The target is acyl carrier protein from the Terrabacteria group.

Target sequence: MIFERVRDIIIKQLEVNEDIVKMETSFTDDLDVDSLTLIELIADFEDEFGIEIEEDKLEDMKTVKDVVDYLEAL

Starting antibody Fv, numbered sequentially along each chain: VH: EVTLKESGPALVKPTQTLTLTCTFSGFSLKKSVRGAGWIRQPPGKALEWLANIIVFDDKFYNPSLKNRLTISKDTSKNQVVLTMTNMDPVDTATYYCARMWRMYFDVWGQGTMVTVSS VL: DIQMTQSPSSLSASVGDRVTITCLASEDISNKLAWYQQKPGKAPKLLIYAADKLQSGVPSRFSGSGSGTDYTLTISSLQPEDFATYYCQQYYGTTLTFGGGTKVEIK

This is the structural model for those sequences.
């Protein structure tokens, strides 16, 4: 449920195939996300889940799993 | 409620360096991925973007001014600082800070007027 | 740099009029456009983002439209509190530019 919502945002924002977005997918290594793209993704996650994501937590968010785990721990 | 307040000198002499500070209230720079920016407006004239600072300390400057501008973030004081070197009378303007969301400005300070004259 | 050409530079209108303000970008900005309202002596206020999305708390008489290089702000029925200067701003990429402004005055 949280994974699917996160995946759907990534697919839409980055215009990538659903097949490459998995829990282990790396934002930098697999999706080539830069800082502007990251801001757009984070903004979309904040809107979807009604939260504010802390900047210092972003350093620990390297994969889709890291984002999903953060959202589930809330 | 999120508010921003600009502070700095009202009067600067030509060639001096201007330092402006933007203090956030009701919002934590340390705890948010939202950025901040500076915009100026000469009396009776249009808005002109100066600089942004975003997540991971990435910085963007107006290309026509970038050799004169430095933006930095001090999260311990919840402040964003702009430095502009070699001030000239044409730089007389109201200087605004603003919170940035997705590269547009959703909350603005009230502005501070800076006059550059001998 | 992407130049933003805003027209008209000023207009006079009566309460109740439909007002249209145009912003033309020098290249395609993919709906990365915001509109601001600024009253004399006050800071700008965000009205519209993403070309057509209304900021929270902004009256529904304000609307945005357009795509590519051509964008429009419409006030469907002008109110006394709408007399202000309006600015567009593109945010495509990392350099930001504002239009020259449109001053809306009461007749």
């Amino acid at each position: 449920m949280i994974f699917e919502r996160v995946r759907d945002i990534i697919i839409k924002q980055l215009e990538v195939n659903e097949d490459i977005v998995k829990m282990e997918t790396s934002f930098t290594d697999d999706l080539d996300v830069d800082s502007l793209t990251l801001i757009e993704l984070i903004a979309d996650f904040e809107d979807e889940f009604g939260i504010e994501i802390e900047e210092d937590k972003l350093e620990d968010m390297k994969t889709v799993k890291d984002v999903v785990d953060y959202l589930e721990a809330l | 409620e999120v508010t921003l307040k600009e502070s700095g000198p009202a009067l600067v002499k030509p060639t001096q360096t201007l330092t402006l500070t933007c203090t956030f209230s009701g919002f934590s720079l340390k705890k948010s991925v939202r950025g901040a920016g500076w915009i100026r407006q000469p009396p009776g004239k249009a808005l002109e973007w100066l600089a942004n600072i975003i997540v991971f300390d990435d910085k963007f400057y107006n290309p026509s001014l970038k050799n004169r501008l430095t933006i930095s973030k001090d999260t311990s004081k919840n402040q964003v600082v702009l430095t502009m070197t070699n001030m000239d009378p044409v730089d007389t303007a109201t200087y605004y800070c603003a919170r940035m969301w997705r590269m547009y400005f959703d909350v603005w300070g009230q502005g501070t007027m800076v006059t550059v004259s001998s | 740099d992407i130049q933003m050409t805003q027209s008209p530079s000023s207009l006079s209108a009566s309460v109740g009029d439909r007002v249209t303000i145009t912003c033309l970008a020098s290249e395609d900005i993919s709906n990365k456009l915001a509109w601001y309202q600024q009253k004399p002596g006050k800071a700008p206020k965000l009205l519209i983002y993403a070309a057509d999305k209304l900021q929270s708390g902004v009256p529904s008489r304000f609307s945005g439209s357009g795509s590519g290089t051509d964008y429009t702000l419409t006030i469907s029925s002008l109110q006394p509190e709408d007399f202000a200067t309006y600015y567009c701003q593109q945010y495509y990429g990392t350099t930001l530019t504002f239009g020259g402004g449109t001053k809306v005055e009461i007749k």

Every structure and effect on binding here is a computational prediction, not a measurement.

## Trial 1

Is the heavy-chain p.Asp57Glu/p.Phe60Gly/p.Trp101Ser variant predicted to bind less or more avidly than the starting design?

Result: Far less avidly. Originally, heavy-chain Trp101 rests against target Ala43 and Glu46, Asp57 grazes target Glu55, and Phe60 makes no lasting contact. The variant cannot be placed reliably on the target, so no single substitution can be blamed.

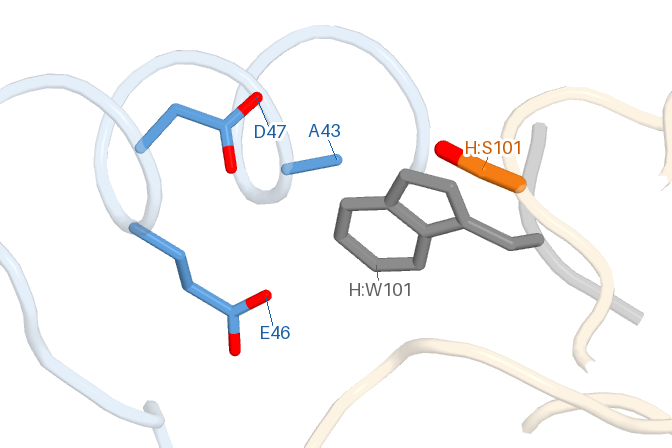
Heavy-chain p.Trp101Ser, with the old side chain gray, the new one orange, and target Ala43, Glu46 and Asp47 blue. In every panel, a dashed line is a polar contact in that particular model; the discussion ignores those that don't recur across predictions.

## Trial 2

Does heavy-chain p.Val55Ile with light-chain p.Thr94Asn reduce predicted affinity?

Result: No, affinity seems to increase, and both substitutions carry forward. Heavy-chain Ile55 keeps valine's contacts with target Ile39 and Glu55 and adds Leu38, suggesting that its extra carbon suits this hydrophobic patch. Light-chain Asn94 eases off target Leu36, which heavy-chain Ile54 now meets, and heavy-chain Lys31 gains a backbone hydrogen bond with target Glu55. Neither substitution is tested alone.

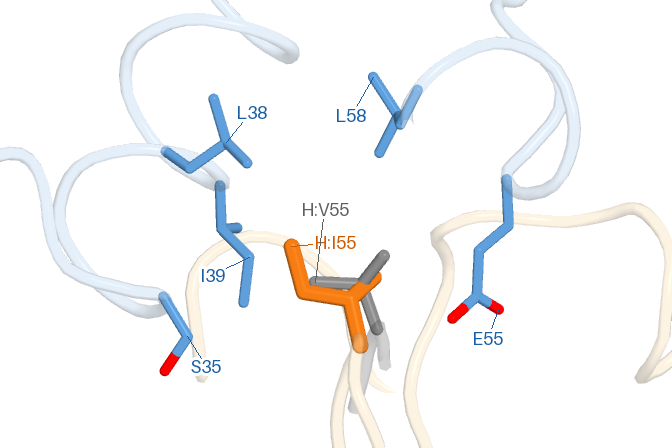
Heavy-chain p.Val55Ile beside target Leu38, Ile39 and Glu55.

## Trial 3

Is the target expected to be bound less tightly after heavy-chain p.Val33Ile/p.Met103Phe?

Result: Yes, less tightly than by the best design so far. Heavy-chain Val33 nestles against target Ile42, Glu55 and Leu58, whereas isoleucine retains only Ile42. Heavy-chain Phe103 meets target Leu36 as methionine does, and heavy-chain Arg102 loses its salt bridge to target Glu40. Added bulk at either site may disturb the fit.

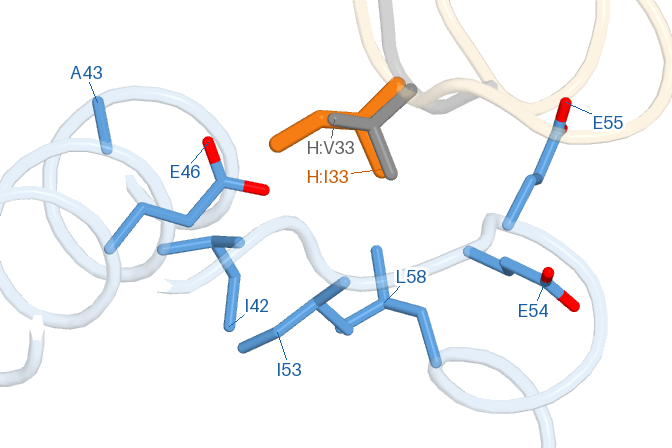
Heavy-chain p.Val33Ile near target Ile42, Glu55 and Leu58.

## Trial 4

What happens to modelled binding with heavy-chain p.Arg102Lys?

Result: Binding decreases. Arginine forms salt bridges with target Glu40, Asp44 and Asp47 and a hydrogen bond to the Ala43 backbone. Lysine keeps the aspartate bridges but loses the Glu40 bridge and that hydrogen bond. Arginine's broad guanidinium group probably spans this acidic stretch of helix better than an amine can.

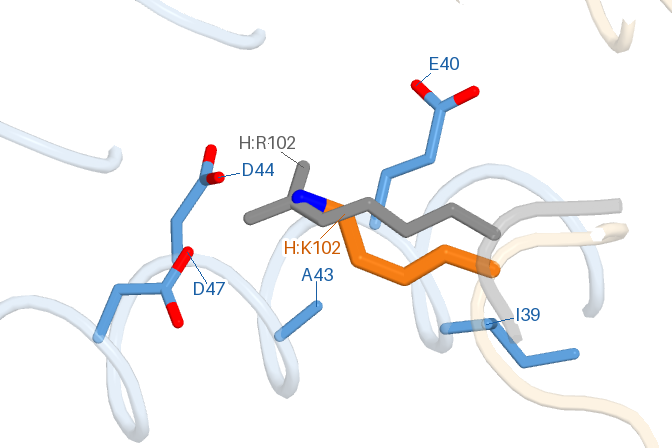
Heavy-chain p.Arg102Lys with target Glu40, Asp44 and Asp47.

## Trial 5

With heavy-chain p.Met100Leu/p.Trp101Glu, is the binder predicted to become less sticky?

Result: No, about equally sticky, and the pair is not kept. Heavy-chain position 100 has no stable contact either way. Heavy-chain Glu101 gives up tryptophan's packing against target Ile39, Ala43 and Glu46, so the large ring may contribute less than its contacts suggest.

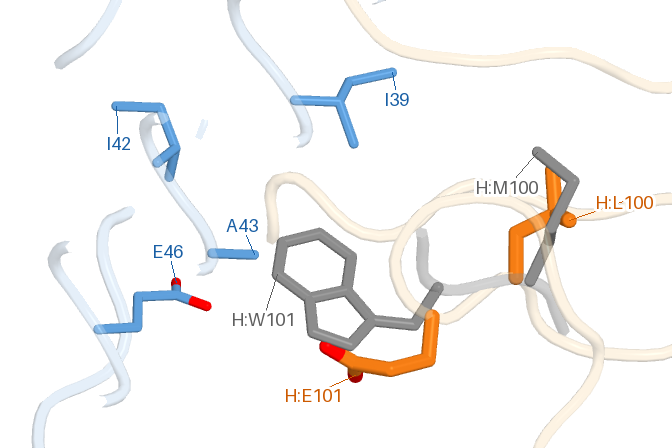
Heavy-chain p.Met100Leu/p.Trp101Glu with target Ile39, Ala43 and Glu46.

## Trial 6

Up, down or flat: predicted binding after heavy-chain p.Arg34Trp/p.Ile54Glu?

Result: Sharply down. No dependable bound arrangement emerges. Beforehand, heavy-chain Arg34 pairs with target Glu46, and heavy-chain Ile54 lies against target Leu36 and Ile39. Placing a carboxylate on a hydrophobic patch of an acidic protein is plausibly costly, though tryptophan may share the blame.

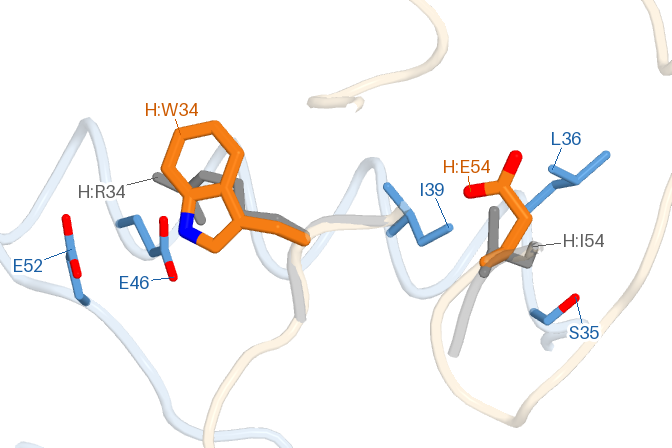
Heavy-chain p.Arg34Trp/p.Ile54Glu laid onto the earlier design's pose, with target Leu36, Ile39 and Glu46.

## Trial 7

Is the heavy-chain p.Trp101His variant predicted to bind less or more avidly than the best design so far?

Result: More avidly, and histidine is kept. It only brushes target Ala43, where tryptophan covers Ile39, Ala43 and Glu46. Heavy-chain Ile55 now reaches target Leu58, and heavy-chain Arg102 shifts its hydrogen bond from the backbone of target Ala43 to that of Glu40. The smaller ring may let its neighbours settle better, despite losses that include heavy-chain Arg34's bridge to target Glu46.

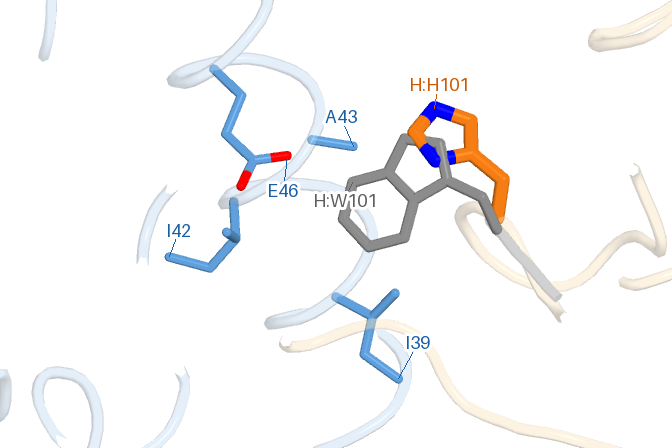
Heavy-chain p.Trp101His near target Ile39, Ala43 and Glu46.

## Trial 8

Does heavy-chain p.Lys31Thr reduce computed affinity?

Result: No, affinity seems steady, and lysine stays. Lysine skims target Ile53, Glu54 and Glu55, while threonine leans on Glu54 and makes a backbone hydrogen bond with Glu55. Heavy-chain Ile55 loses target Leu58, perhaps offsetting those contacts.

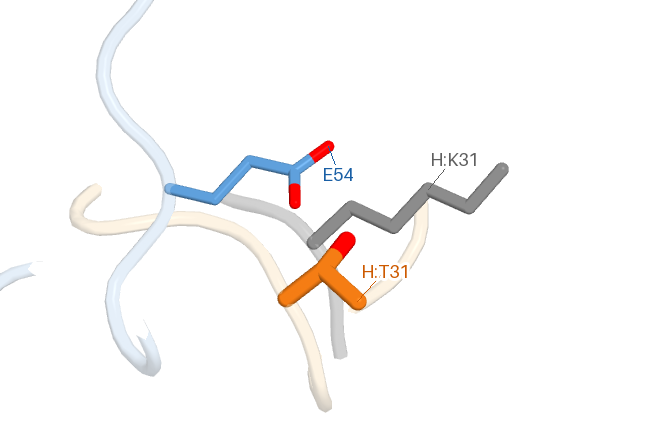
Heavy-chain p.Lys31Thr beside target Glu54.

## Trial 9

Is the target expected to be bound less tightly after heavy-chain p.Asp58Glu/p.Phe60Leu?

Result: No, more tightly, and both carry forward. Heavy-chain Glu58 preserves aspartate's hydrogen bond to target Ser35, while heavy-chain Leu60 touches target Leu36 more lightly than phenylalanine does. Heavy-chain Val33 and Ile55 also lose some packing, so the contacts do not explain the gain.

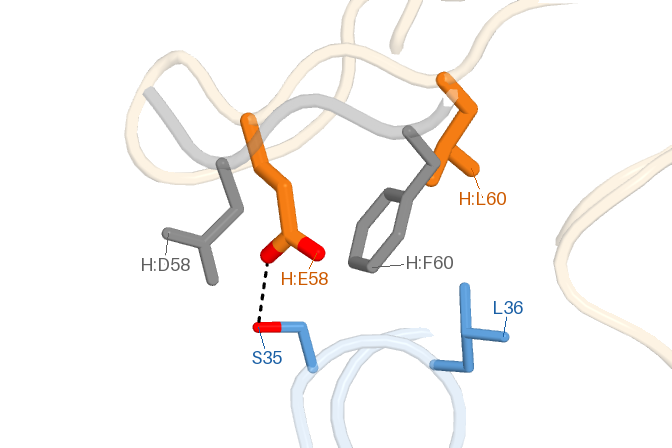
Heavy-chain p.Asp58Glu/p.Phe60Leu with target Ser35 and Leu36.

## Trial 10

What happens to modelled binding with heavy-chain p.Arg34Tyr/p.Asp57Asn and light-chain p.Asn94Phe?

Result: Binding decreases. Light-chain Phe94 sits against target Leu36, which asparagine only grazes, and the substituted heavy-chain positions gain no contacts. The backbone hydrogen bond with target Glu55 moves from heavy-chain Lys31 to Lys30, and heavy-chain Val33 loses that target residue. The loop may have slipped, though the responsible substitution is unclear.

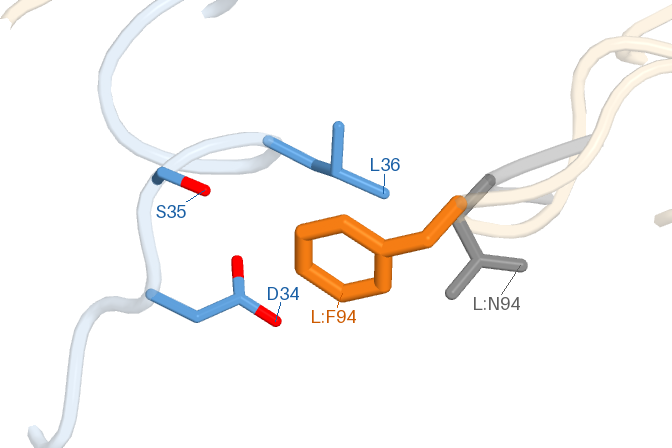
Light-chain p.Asn94Phe near target Asp34, Ser35 and Leu36.

## Trial 11

With heavy-chain p.Ile55Thr and light-chain p.Gly93Tyr, is the binder predicted to become less sticky?

Result: Yes, much less sticky. Heavy-chain Thr55 contacts target Ile39 and Glu55, but both it and heavy-chain Phe56 lose target Leu38. Light-chain Tyr93 gains a hydrogen bond to target Asp34 and packing against Leu36, while heavy-chain Arg102 loses its bonds to target Glu40. These new contacts apparently cannot repay the losses.

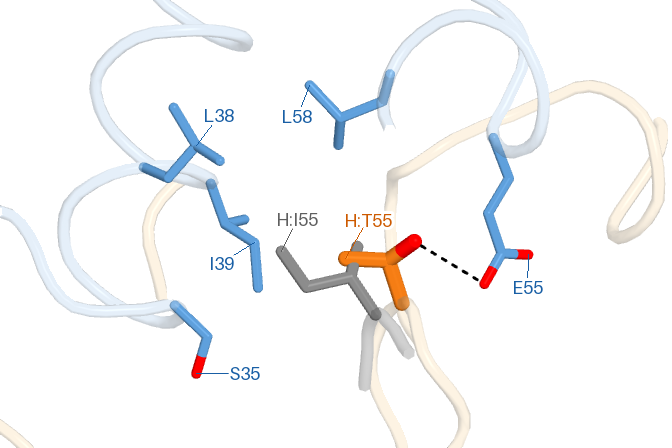
Heavy-chain p.Ile55Thr beside target Leu38, Ile39 and Glu55.

## Trial 12

Up, down or flat: predicted binding after heavy-chain p.Arg102Lys and light-chain p.Lys32Val/p.Asn94Asp?

Result: Far down. Heavy-chain Lys102 bridges only to target Asp44, and light-chain Val32 cannot keep lysine's bridge to target Glu40. Light-chain Asp94 still just grazes target Leu36 but adds negative charge. Together, these substitutions probably worsen the charge match with the acidic target.

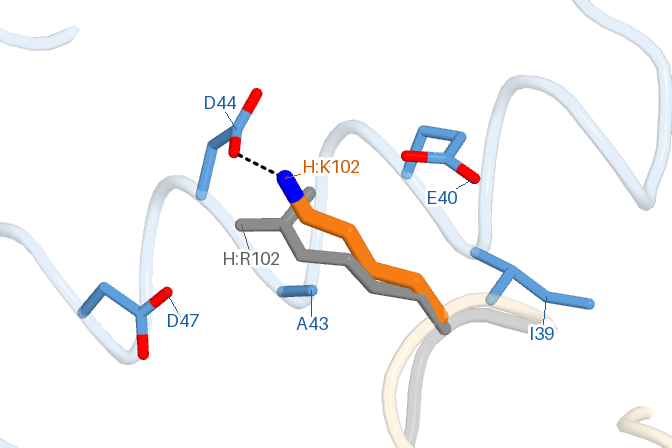
Heavy-chain p.Arg102Lys near target Glu40, Asp44 and Asp47.

## Trial 13

Is the variant with heavy-chain p.Met100Leu and light-chain p.Asn94Ala/p.Leu96Ser predicted to bind less or more avidly than the best design so far?

Result: More avidly, and all are kept. Heavy-chain position 100 and light-chain position 96 lack lasting target contacts before and after, and light-chain Ala94 merely brushes target Leu36. Heavy-chain Val33 regains target Ile42, hinting at an indirect effect on loop shape that cannot be assigned to one substitution.

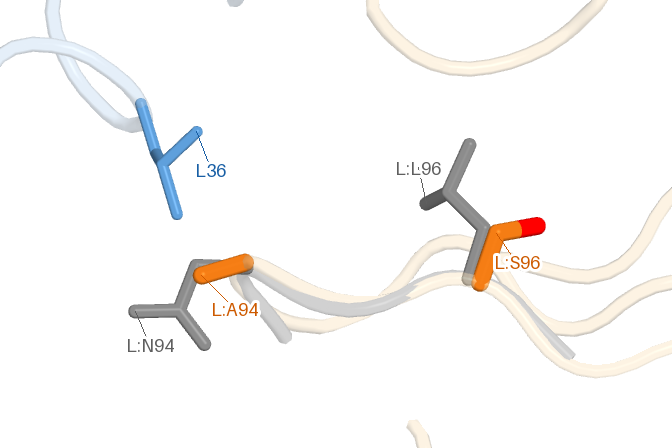
Light-chain p.Asn94Ala/p.Leu96Ser with target Leu36.

## Trial 14

Does heavy-chain p.Arg102Gln reduce predicted affinity?

Result: Yes, affinity seems to fall steeply. Glutamine still lies against target Glu40 and Ala43, but a hydrogen bond to Asp44 replaces the salt bridges to Glu40, Asp44 and Asp47. With that packing preserved, the missing positive charge is the likely cause.

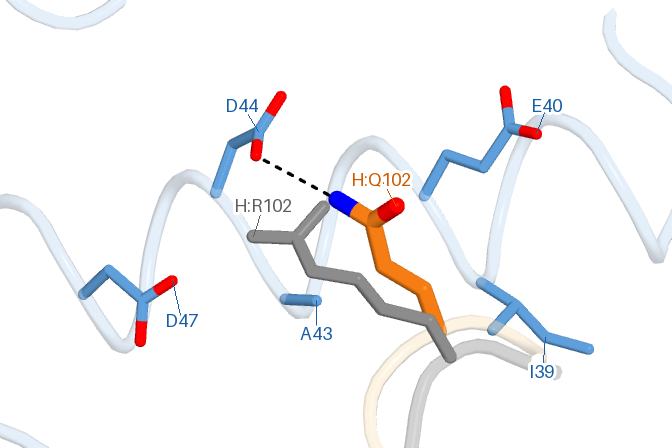
Heavy-chain p.Arg102Gln with target Glu40, Asp44 and Asp47.

## Trial 15

Is the target expected to be bound less tightly after heavy-chain p.Arg102Lys and light-chain p.Tyr91His?

Result: Yes, far less tightly. Heavy-chain Lys102 bridges to target Asp44 and Asp47 but misses Glu40, which light-chain position 91 only skims as either residue. This echoes trial 4, although the contacts do not explain the larger drop.

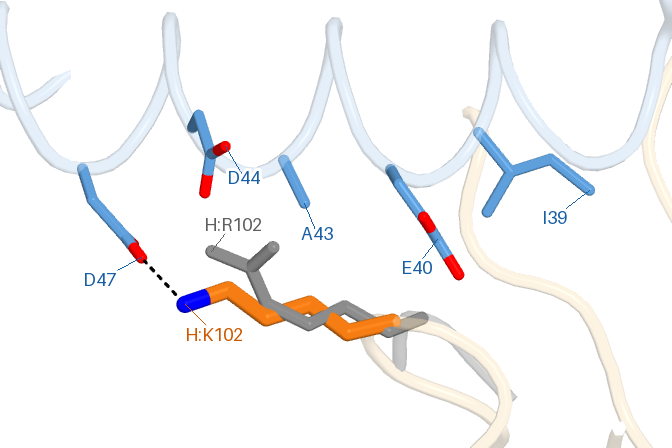
Heavy-chain p.Arg102Lys beside target Glu40, Asp44 and Asp47.

## What the predictions favor

The overall best design comes from trial 13. It carries heavy-chain p.Val55Ile/p.Asp58Glu/p.Phe60Leu/p.Met100Leu/p.Trp101His and light-chain p.Thr94Ala/p.Leu96Ser. Its predicted binding is far better than the starting design's, with moderate confidence in the modelled interface.

Final sequence: VH: EVTLKESGPALVKPTQTLTLTCTFSGFSLKKSVRGAGWIRQPPGKALEWLANIIIFDEKLYNPSLKNRLTISKDTSKNQVVLTMTNMDPVDTATYYCARLHRMYFDVWGQGTMVTVSS VL: DIQMTQSPSSLSASVGDRVTITCLASEDISNKLAWYQQKPGKAPKLLIYAADKLQSGVPSRFSGSGSGTDYTLTISSLQPEDFATYYCQQYYGATSTFGGGTKVEIK

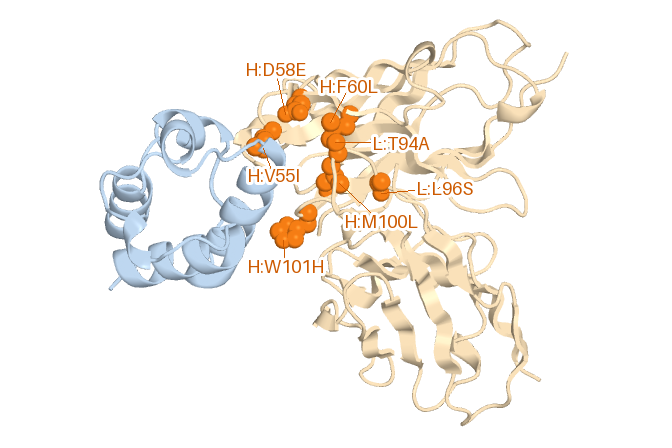
The final complex, with the target pale blue, the binder pale orange, and side chains that differ from the start as orange spheres.

The predictions most clearly favor arginine at heavy-chain 102, facing target Glu40, Asp44 and Asp47. Both charge and shape appear to matter, since lysine falls short and glutamine costs heavily.

They also favor hydrophobic cover for target Leu36, Leu38, Ile39, Ile42 and Leu58, supplied by heavy-chain Val33, Ile54, Ile55, Phe56 and Met103. Around this patch, heavy-chain Glu58 hydrogen-bonds to target Ser35, while target Glu55 is held by a salt bridge from heavy-chain Lys73 and backbone hydrogen bonds with heavy-chain Lys31 and Phe56. At heavy-chain 101, histidine is preferred to tryptophan despite touching less.

The combined substitutions suggest, less certainly, avoiding polar or acidic residues at heavy-chain 54 and 55, extra bulk at heavy-chain 33 and 103, aromatic rings at light-chain 93 and 94, and loss of light-chain Lys32.